# Reshaping a minibinder against Peptidase E

This site on Peptidase E from Oceanotoga mixes oily and polar chemistry. A helix displays leucine, isoleucine and tyrosine among asparagine, serine and aspartate, with strands and polar loops alongside. A binder must cover the hydrophobic patches without stranding the groups that need hydrogen bonds.

Target sequence: MKNIISIKHNKLEDSSNIMNIHKYIVESTEKLKPRVSYISAASYDSFKEIEEFYKIYSEILGCSIIPITLTNKEYDFEELENIIYNSDILFLGDGDILLLYNYLISNGMDIILKNAYLKGIKIVGIGAGSSILYKNILIKNRSSAPIKINGLNFLDICINNLDSEDLKDDLLKLIIRQNLRCLHLRNESALEWIDNKINKIISSSKKKSYMIERDTNNNIQYTELI

Starting binder, 80 residues: MAFRRAREMLRYLARRSLSPEEVRFIAAYAILLNQRRYDGEEPLDDEEEEAAMRELAESFGIPFDERLYRRLREFDRRPR

In silico complex, binder last:
């Protein structure tokens, strides 16, 4: 069973809403002490980010953590395979999506992540680590029109990283012009994907998440995710 | 397969002693390259490509590196 959990949130530690998402992730492994590989390249292997991950996933949630620090250690491809294929969870941290892209692609992690996904290892991404798993990513631009960049294409959909106040006419025109299916996920929620289909949204918030796409009449359709 | 050319570029240039900002610039170009070639969008001429790269770099807050951009284009256009 192929599983991706996509978390919309900039901060690893936070309110009870985000902690409930982390608890769901760990409990879904059905293991007493899940093994978690943590990729921190998006934060340039920030010591603070790695320590905060340990506090949540090791100290609070009882997981066994192996950090993968692609910016400050050179790994052989086989070494990465061994670490990752023995994990219950592979967690992609938040930060700079360009740093993450570089360190993942240059280390062949696009291949290893794909194989891990096919093996049923739970892949979890937060912020940049979530966005990079999508086919397309919408990036805020100084002009009113957003820029679309390609991600790793594990999830065949566009992720909208723009704030709700940035849902402007130019965004909707882009969606119509390119016939995009765009996901707008509210903060403090996570989307569980099973076999490349949305299975569940995990959230304590009453705020709604949407699929945004053009309909057969070239009008914008908002479809609420349940 | 979709990332083979981008990986070659990232490995070649990122193995030099590069700052994080240079790494970000190279990654932005690799993304632009992948998008231009893989998605079947119409080819950009040299001036259009540079304008697109400048816009992408600006959106990410990266200073445009003229010399590095030229090297990246030269690497991308080498025969295999």
């Amino acid at each position: 069973m192929k599983n991706i959990i996509s978390i919309k949130h900039n901060k690893l530690e936070d309110s009870s809403n985000i902690m409930n998402i982390h608890k769901y992730i760990v409990e879904s492994t059905e293991k007493l002490k899940p093994r978690v590989s943590y990729i921190s390249a998006a934060s340039y292997d920030s010591f603070k980010e790695i320590e905060e991950f340990y506090k949540i996933y090791s100290e609070i949630l009882g997981c066994s953590i192996i950090p993968i620090t692609l910016t400050n250690k050179e790994y052989d491809f086989e070494e990465l395979e061994n670490i990752i294929y023995n994990s219950d969870i592979l967690f992609l941290g938040d930060g700079d999506i360009l740093l993450l892209y570089n360190y993942l692609i240059s280390n062949g992690m696009d291949i290893i992540l794909k194989n891990a996904y096919l093996k049923g290892i739970k892949i979890v991404g937060i912020g940049a680590g979530s966005s990079i798993l999508y086919k397309n990513i919408l990036i805020k631009n100084r002009s009113s029109a957003p820029i679309k960049i390609n991600g790793l294409n594990f999830l065949d959909i566009c992720i909208n990283n723009l704030d709700s106040e940035d849902l402007k006419d130019d965004l909707l025109k882009l969606i119509i012009r390119q016939n995009l299916r765009c996901l707008h996920l509210r903060n403090e929620s996570a989307l569980e994907w099973i076999d490349n289909k949305i299975n569940k949204i995990i959230s304590s918030s009453k705020k709604k998440s949407y699929m945004i796409e053009r309909d057969t009449n070239n009008n914008i359709q908002y479809t609420e995710l349940i | 397969m979709a990332f083979r050319r981008a990986r070659e570029m990232l490995r070649y240039l990122a193995r030099r002693s590069l700052s994080p900002e240079e790494v970000r610039f190279i990654a932005a170009y690799a993304i632009l390259l992948n998008q231009r070639r893989y998605d079947g969008e119409e080819p950009l001429d040299d001036e259009e490509e540079e304008a697109a790269m400048r816009e992408l770099a600006e959106s990410f807050g990266i200073p445009f590196d003229e010399r590095l951009y030229r090297r990246l284009r030269e690497f991308d256009r080498r025969p295999r």

The binder's first helix lies by target Ile105, its second crosses Leu98 and reaches Asn150, and its third approaches Asn141. Each trial makes swaps in the parent, the best binder so far. All structures and outcomes here are computed predictions, untested by experiment.

## 1. R7V, L10E

The model places R7V with L10E below the parent. Binder Arg7 forms a salt bridge with target Asp110 and a hydrogen bond to the Ile105 backbone, and valine can do neither. Glu10 bonds to target Asn102 but gives up leucine's packing against Tyr101 and Ile105. The pose shifts, and either loss could be responsible.

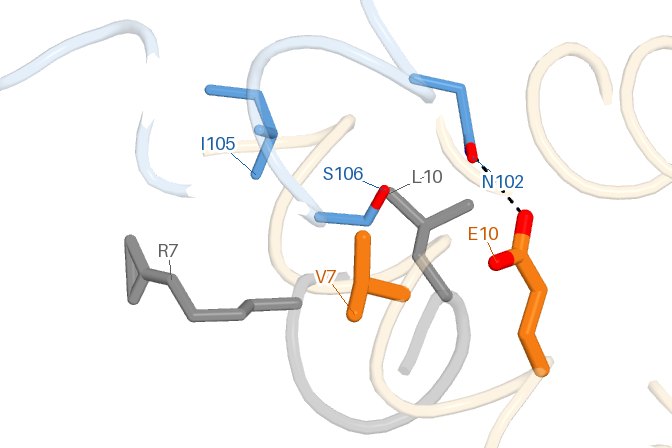
R7V and L10E near target Asn102, Ile105 and Ser106, with the old binder laid onto the new pose, old side chains gray, new ones orange and target residues blue. These views use one predicted model apiece and draw its polar contacts as dashes; a bond that most other predictions lack is treated as absent in the text.

## 2. R7N, R24M, D39T, E41S

These four swaps are predicted to weaken affinity sharply, and the model cannot place the binder reliably. In the parent, Arg7 and Arg24 pair with target Asp110 and Asp96, while Asp39 bonds to target Asn150. Removing both positive charges is a plausible cause.

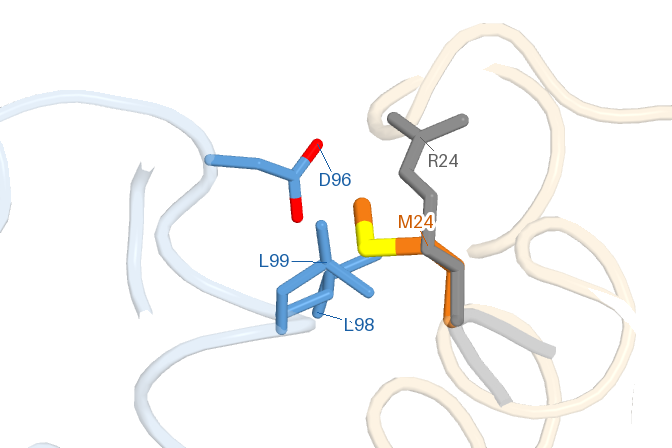
R24M near target Asp96, Leu98 and Leu99, with the variant laid onto the earlier pose.

## 3. L10F, R11P, E41D, E58K

This set is a predicted loss for binding. Binder Phe10 trades target Tyr101 for Ser106, and Pro11 loses arginine's bond to the Ser106 backbone. Proline lacks an amide hydrogen, so it may also disturb the first helix. The other two swaps make little or no contact.

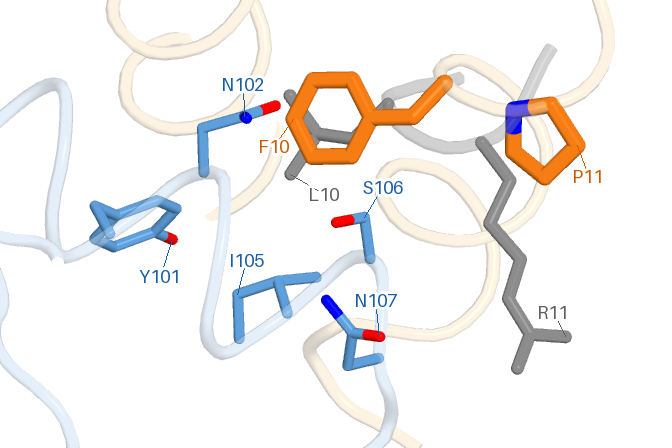
L10F and R11P beside target Tyr101, Asn102, Ile105 and Ser106.

## 4. F3W, R7K, E55Q, S59T

The calculation ranks this variant below the parent. Binder Trp3, despite its larger ring, loses target Asp110 and Leu152. Lys7 keeps the salt bridge but not the bond to the target's Ile105 backbone. Gln55 and Thr59 both give up side-chain bonds to target Asn141. Even conservative swaps can shed specific interactions.

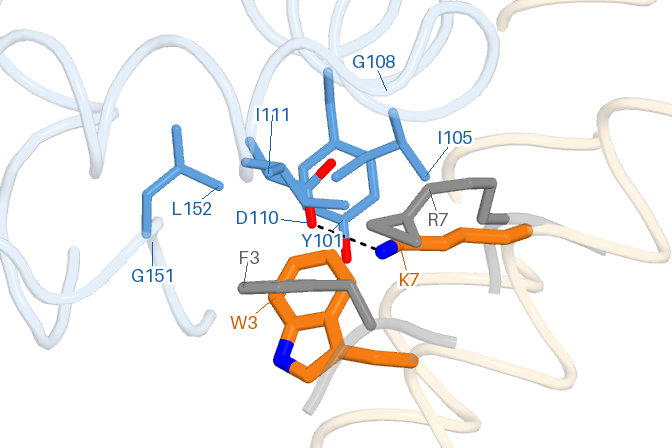
F3W and R7K near target Tyr101, Ile105, Asp110 and Leu152.

## 5. F3S, A6V, A28V, Q35N

These swaps should leave affinity about as it is, and the parent stays. Binder Ser3 loses phenylalanine's packing, but Met1 moves against target Asp110 and Leu152, perhaps compensating. Val6 makes no steady contact, Val28 still meets target Leu98, and Asn35 bonds to target Asn150.

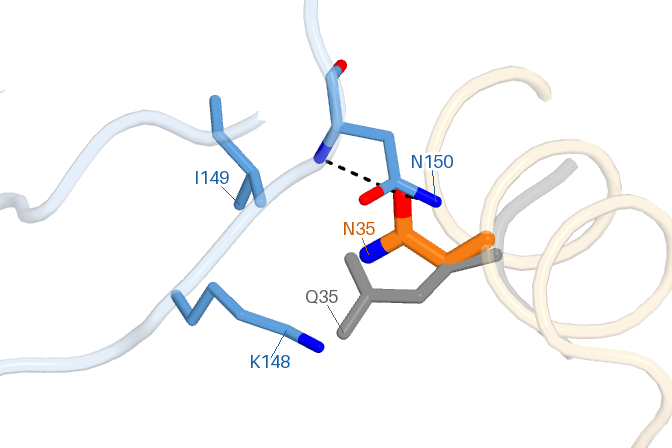
Q35N beside target Lys148, Ile149 and Asn150.

## 6. F3L, A30L

The pair is a computed loss for binding. Binder Leu3 keeps target Ile105 and Asp110 but lets go of Tyr101 and Leu152, suggesting that leucine covers this patch less well than a ring. Leu30, like the alanine before it, only grazes target Tyr101.

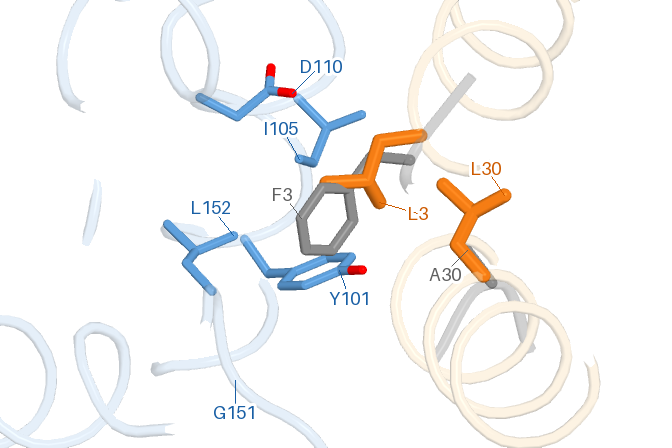
F3L and A30L near target Tyr101, Ile105, Asp110 and Leu152.

## 7. A14S, V23I, Q35D, S59A

Modelling puts this combination above the parent, and it becomes the new parent. Binder Ile23, one carbon larger than valine, keeps target Leu99 and Asn102 and adds Tyr103. Asp35 retains the bond to the target's Asn150 backbone while losing Lys148 and Ile149. Ala59 rests against target Asn141 instead of bonding to it, binder Leu56 gains target Ile147, and Ser14 makes no steady contact. Better hydrophobic coverage may explain the gain, but no swap is isolated.

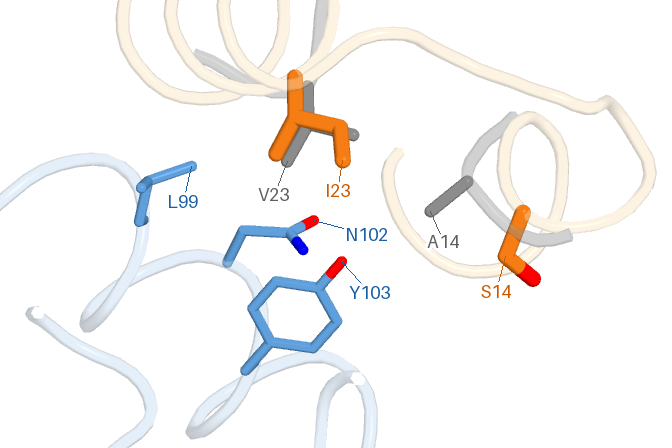
V23I and A14S, with target Leu99, Asn102 and Tyr103.

## 8. L10V, R24Y

The prediction for this pair is much weaker affinity, with no dependable pose. Valine shortens the binder side chain that meets target Tyr101, Asn102 and Ile105. Tyrosine cannot reproduce Arg24's salt bridge to target Asp96. Both replacements of Arg24 so far accompany a steep drop, hinting that its charge matters.

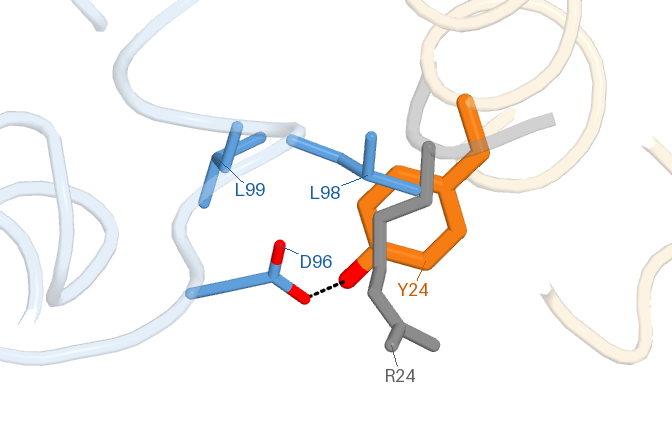
R24Y near target Asp96, Leu98 and Leu99.

## 9. F3I, A6S, A27I, F60Y

This set is a large predicted loss for binding, and the binder's placement is uncertain. In the parent, Phe3 covers target Tyr101 and Ile105, Ala27 sits against Leu98, and Phe60 meets Ile97, Leu98 and Ile139. Isoleucine might crowd position 27, and a hydroxyl at 60 might lack a partner.

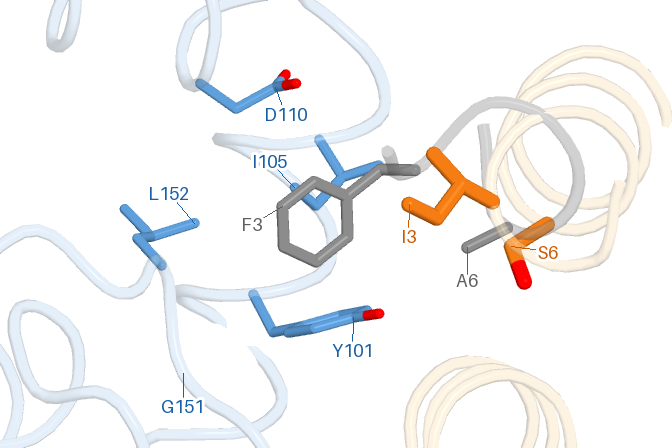
F3I and A6S near target Tyr101, Ile105, Asp110 and Leu152, with the variant laid onto the earlier pose.

## 10. N34D, F60S

The model ranks N34D with F60S below the parent. Binder Asp34 gains a hydrogen bond to target Tyr101, but Ser60 leaves Ile97 and Ile139 and only brushes Leu98. The new bond probably cannot repay the loss of that hydrophobic cover.

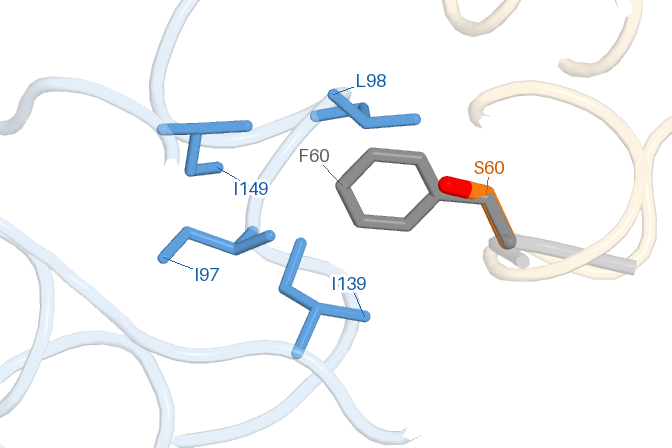
F60S beside target Ile97, Leu98, Ile139 and Ile149.

## 11. F3N, R11E

These swaps are expected to weaken affinity. Binder Asn3 loses the ring's contacts, with no substitute from Met1 this time. Glu11 hardly reaches target Ser106, and its carboxylate cannot donate the hydrogen bond that arginine supplies.

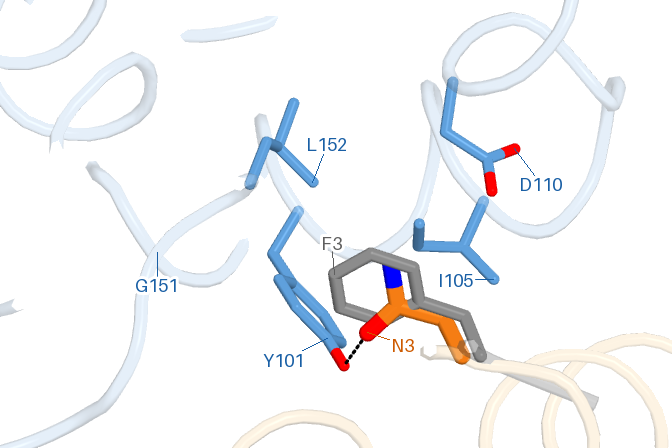
F3N near target Tyr101, Ile105, Asp110 and Leu152.

## 12. L10V, P20I, E55R, R80Q

This group is a modelled loss for binding. Binder Val10 touches only target Ser106, and Arg55 loses glutamate's bonds to target Asn141 and Ser144. Ile20 adds target Leu99, and binder Asp39 gains a salt bridge to target Lys148, apparently without making up the difference. Gln80 has no lasting contact.

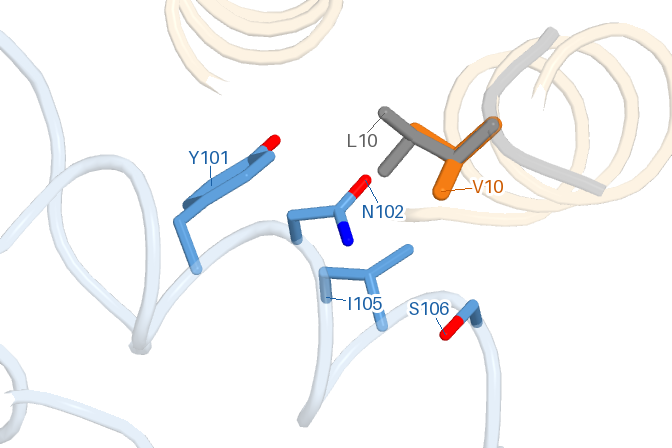
L10V beside target Tyr101, Asn102, Ile105 and Ser106.

## 13. L10V, Y38M

The calculation places this pair above the parent, so both swaps carry forward. Binder Val10 now packs against target Asn102, Ile105 and Ser106, though not Tyr101. Met38, like the tyrosine it replaces, just skims target Asn150. Binder Asp39 again pairs with target Lys148, but it did so in trial 12 too, so the contacts do not fully explain the gain. L10V also appears in two losing variants, showing how a swap's companions can change the verdict.

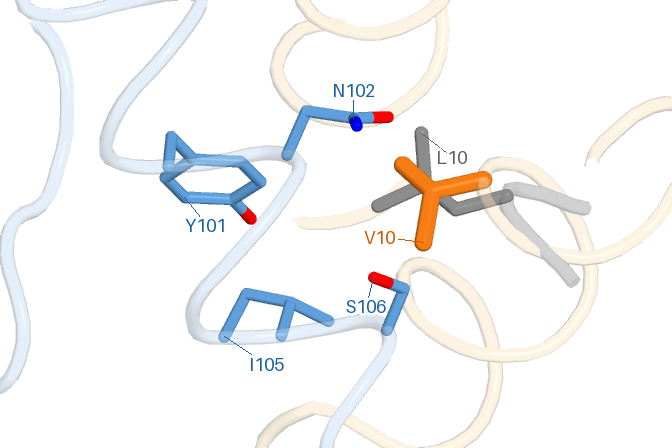
L10V with target Tyr101, Asn102, Ile105 and Ser106.

## 14. A2I, P20I

Predicted affinity falls with A2I and P20I. Binder Ile2 gains target Tyr101 and Ile105, and Ile20 adds Leu99 to its contact with Tyr44. These added contacts do not explain the decline. One possibility is that proline helps start the binder's second helix.

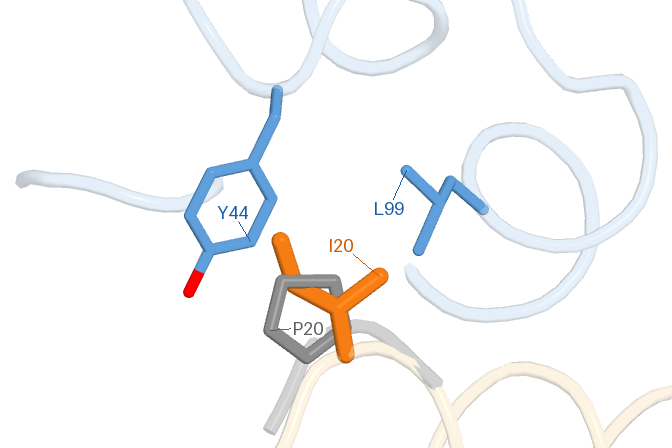
P20I beside target Tyr44 and Leu99.

## 15. N34F, D39A, F60Y, I62V

These swaps are a heavy computed loss for binding, leaving no trustworthy pose. Alanine removes the binder carboxylate that engages target Lys148 and Asn150. Tyr60 again brings a hydroxyl to a hydrophobic patch, Val62 shortens a side chain touching target Leu98, and Phe34 adds bulk near target Tyr101. Their effects cannot be separated.

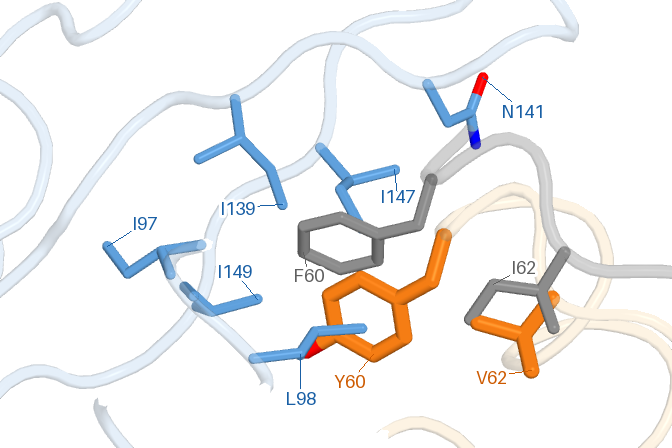
F60Y and I62V near target Ile97, Leu98, Ile139 and Ile149.

## 16. N34L, D35S

The model puts this pair far below the parent. Binder Leu34 packs against target Tyr101, and Ser35 preserves the bond to the Asn150 backbone. The damage may be indirect: binder Ala6 loses target Tyr101, Val10 loses Ile105, and Asp39 loses its bond to Asn150.

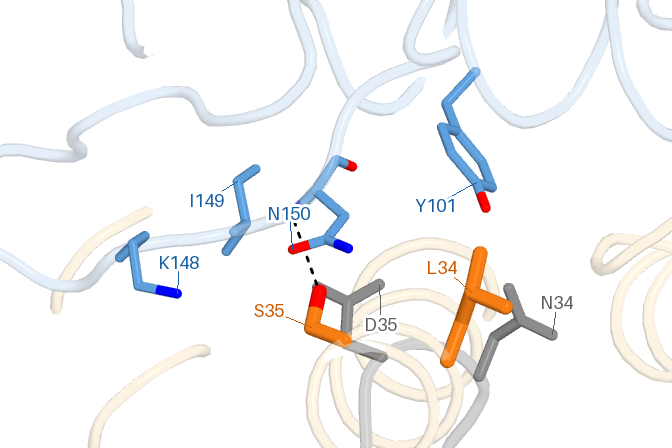
D35S and N34L near target Tyr101, Lys148, Ile149 and Asn150.

## 17. F3M, V10I, I31L, E55D

This set is predicted to weaken affinity greatly. Binder Ile10 adds target Tyr101, but Met3 loses Asp110 and Leu152, and Leu31 loses Ile149. Asp55 keeps glutamate's charge yet seems too short to bond to target Asn141 or pack against Ile147. Shape and reach appear to matter even within a chemical class.

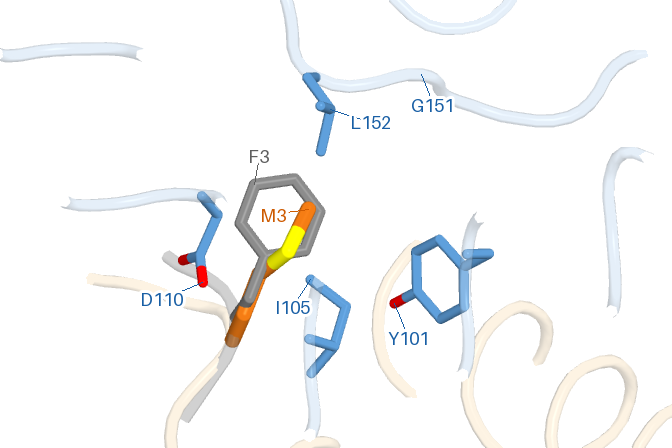
F3M near target Tyr101, Ile105, Asp110 and Leu152.

## 18. R11P, D35G, E55D, F60Y

This combination is a large predicted loss for binding. Binder Pro11, Gly35 and Asp55 lose hydrogen bonds to target Ser106, Asn150 and Asn141, respectively, and proline and glycine may also loosen their helices. Tyr60 keeps phenylalanine's packing and adds target Ile149, so the contacts do not single out the ring.

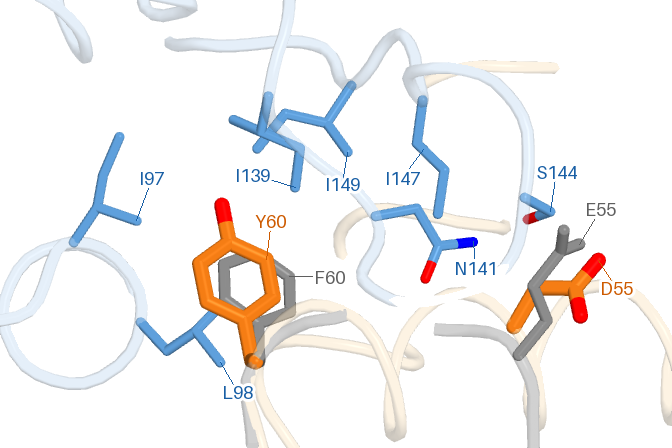
F60Y and E55D near target Ile97, Leu98, Ile139, Asn141 and Ile147.

## The resulting design

The best design comes from trial 13 and carries L10V, A14S, V23I, Q35D, Y38M and S59A. It is predicted to bind better than the starting binder, with a confidently modelled interface.

Final binder: MAFRRAREMVRYLSRRSLSPEEIRFIAAYAILLNDRRMDGEEPLDDEEEEAAMRELAEAFGIPFDERLYRRLREFDRRPR

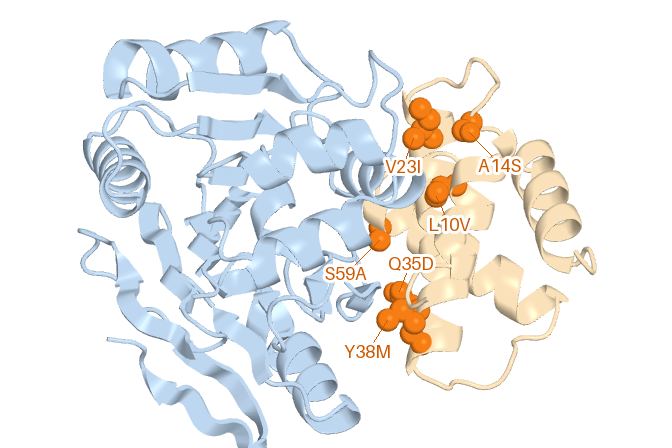
The final complex, with the target pale blue, the binder pale orange and side chains that differ from the start as orange spheres.

## What this target asks of a binder

The predictions favor a continuous hydrophobic face. Binder Phe60 covers target Ile97, Leu98 and Ile139, with Ala27, Ala28 and Ile62 also meeting Leu98. Ile31 spans target Tyr101 and Ile149, and Ile23 reaches Leu99 and Tyr103. Along target Ile105, the favored side chains are phenylalanine at binder position 3 and a compact aliphatic one at 10.

Around that face, they favor well-placed polar groups. Binder Arg7 and Arg24 pair with target Asp110 and Asp96, and Arg11 bonds to the Ser106 backbone. Binder Asp35 and Asp39 engage target Asn150, with Asp39 also reaching Lys148, while Glu55 has the length to reach Asn141.

The predictions argue against removing those arginines, replacing Glu55 or Pro20, putting serine or tyrosine at 60, and introducing proline or glycine within the contact helices. Extra contacts alone do not ensure a predicted gain. Because every trial combines swaps, each preference for a single position remains an inference.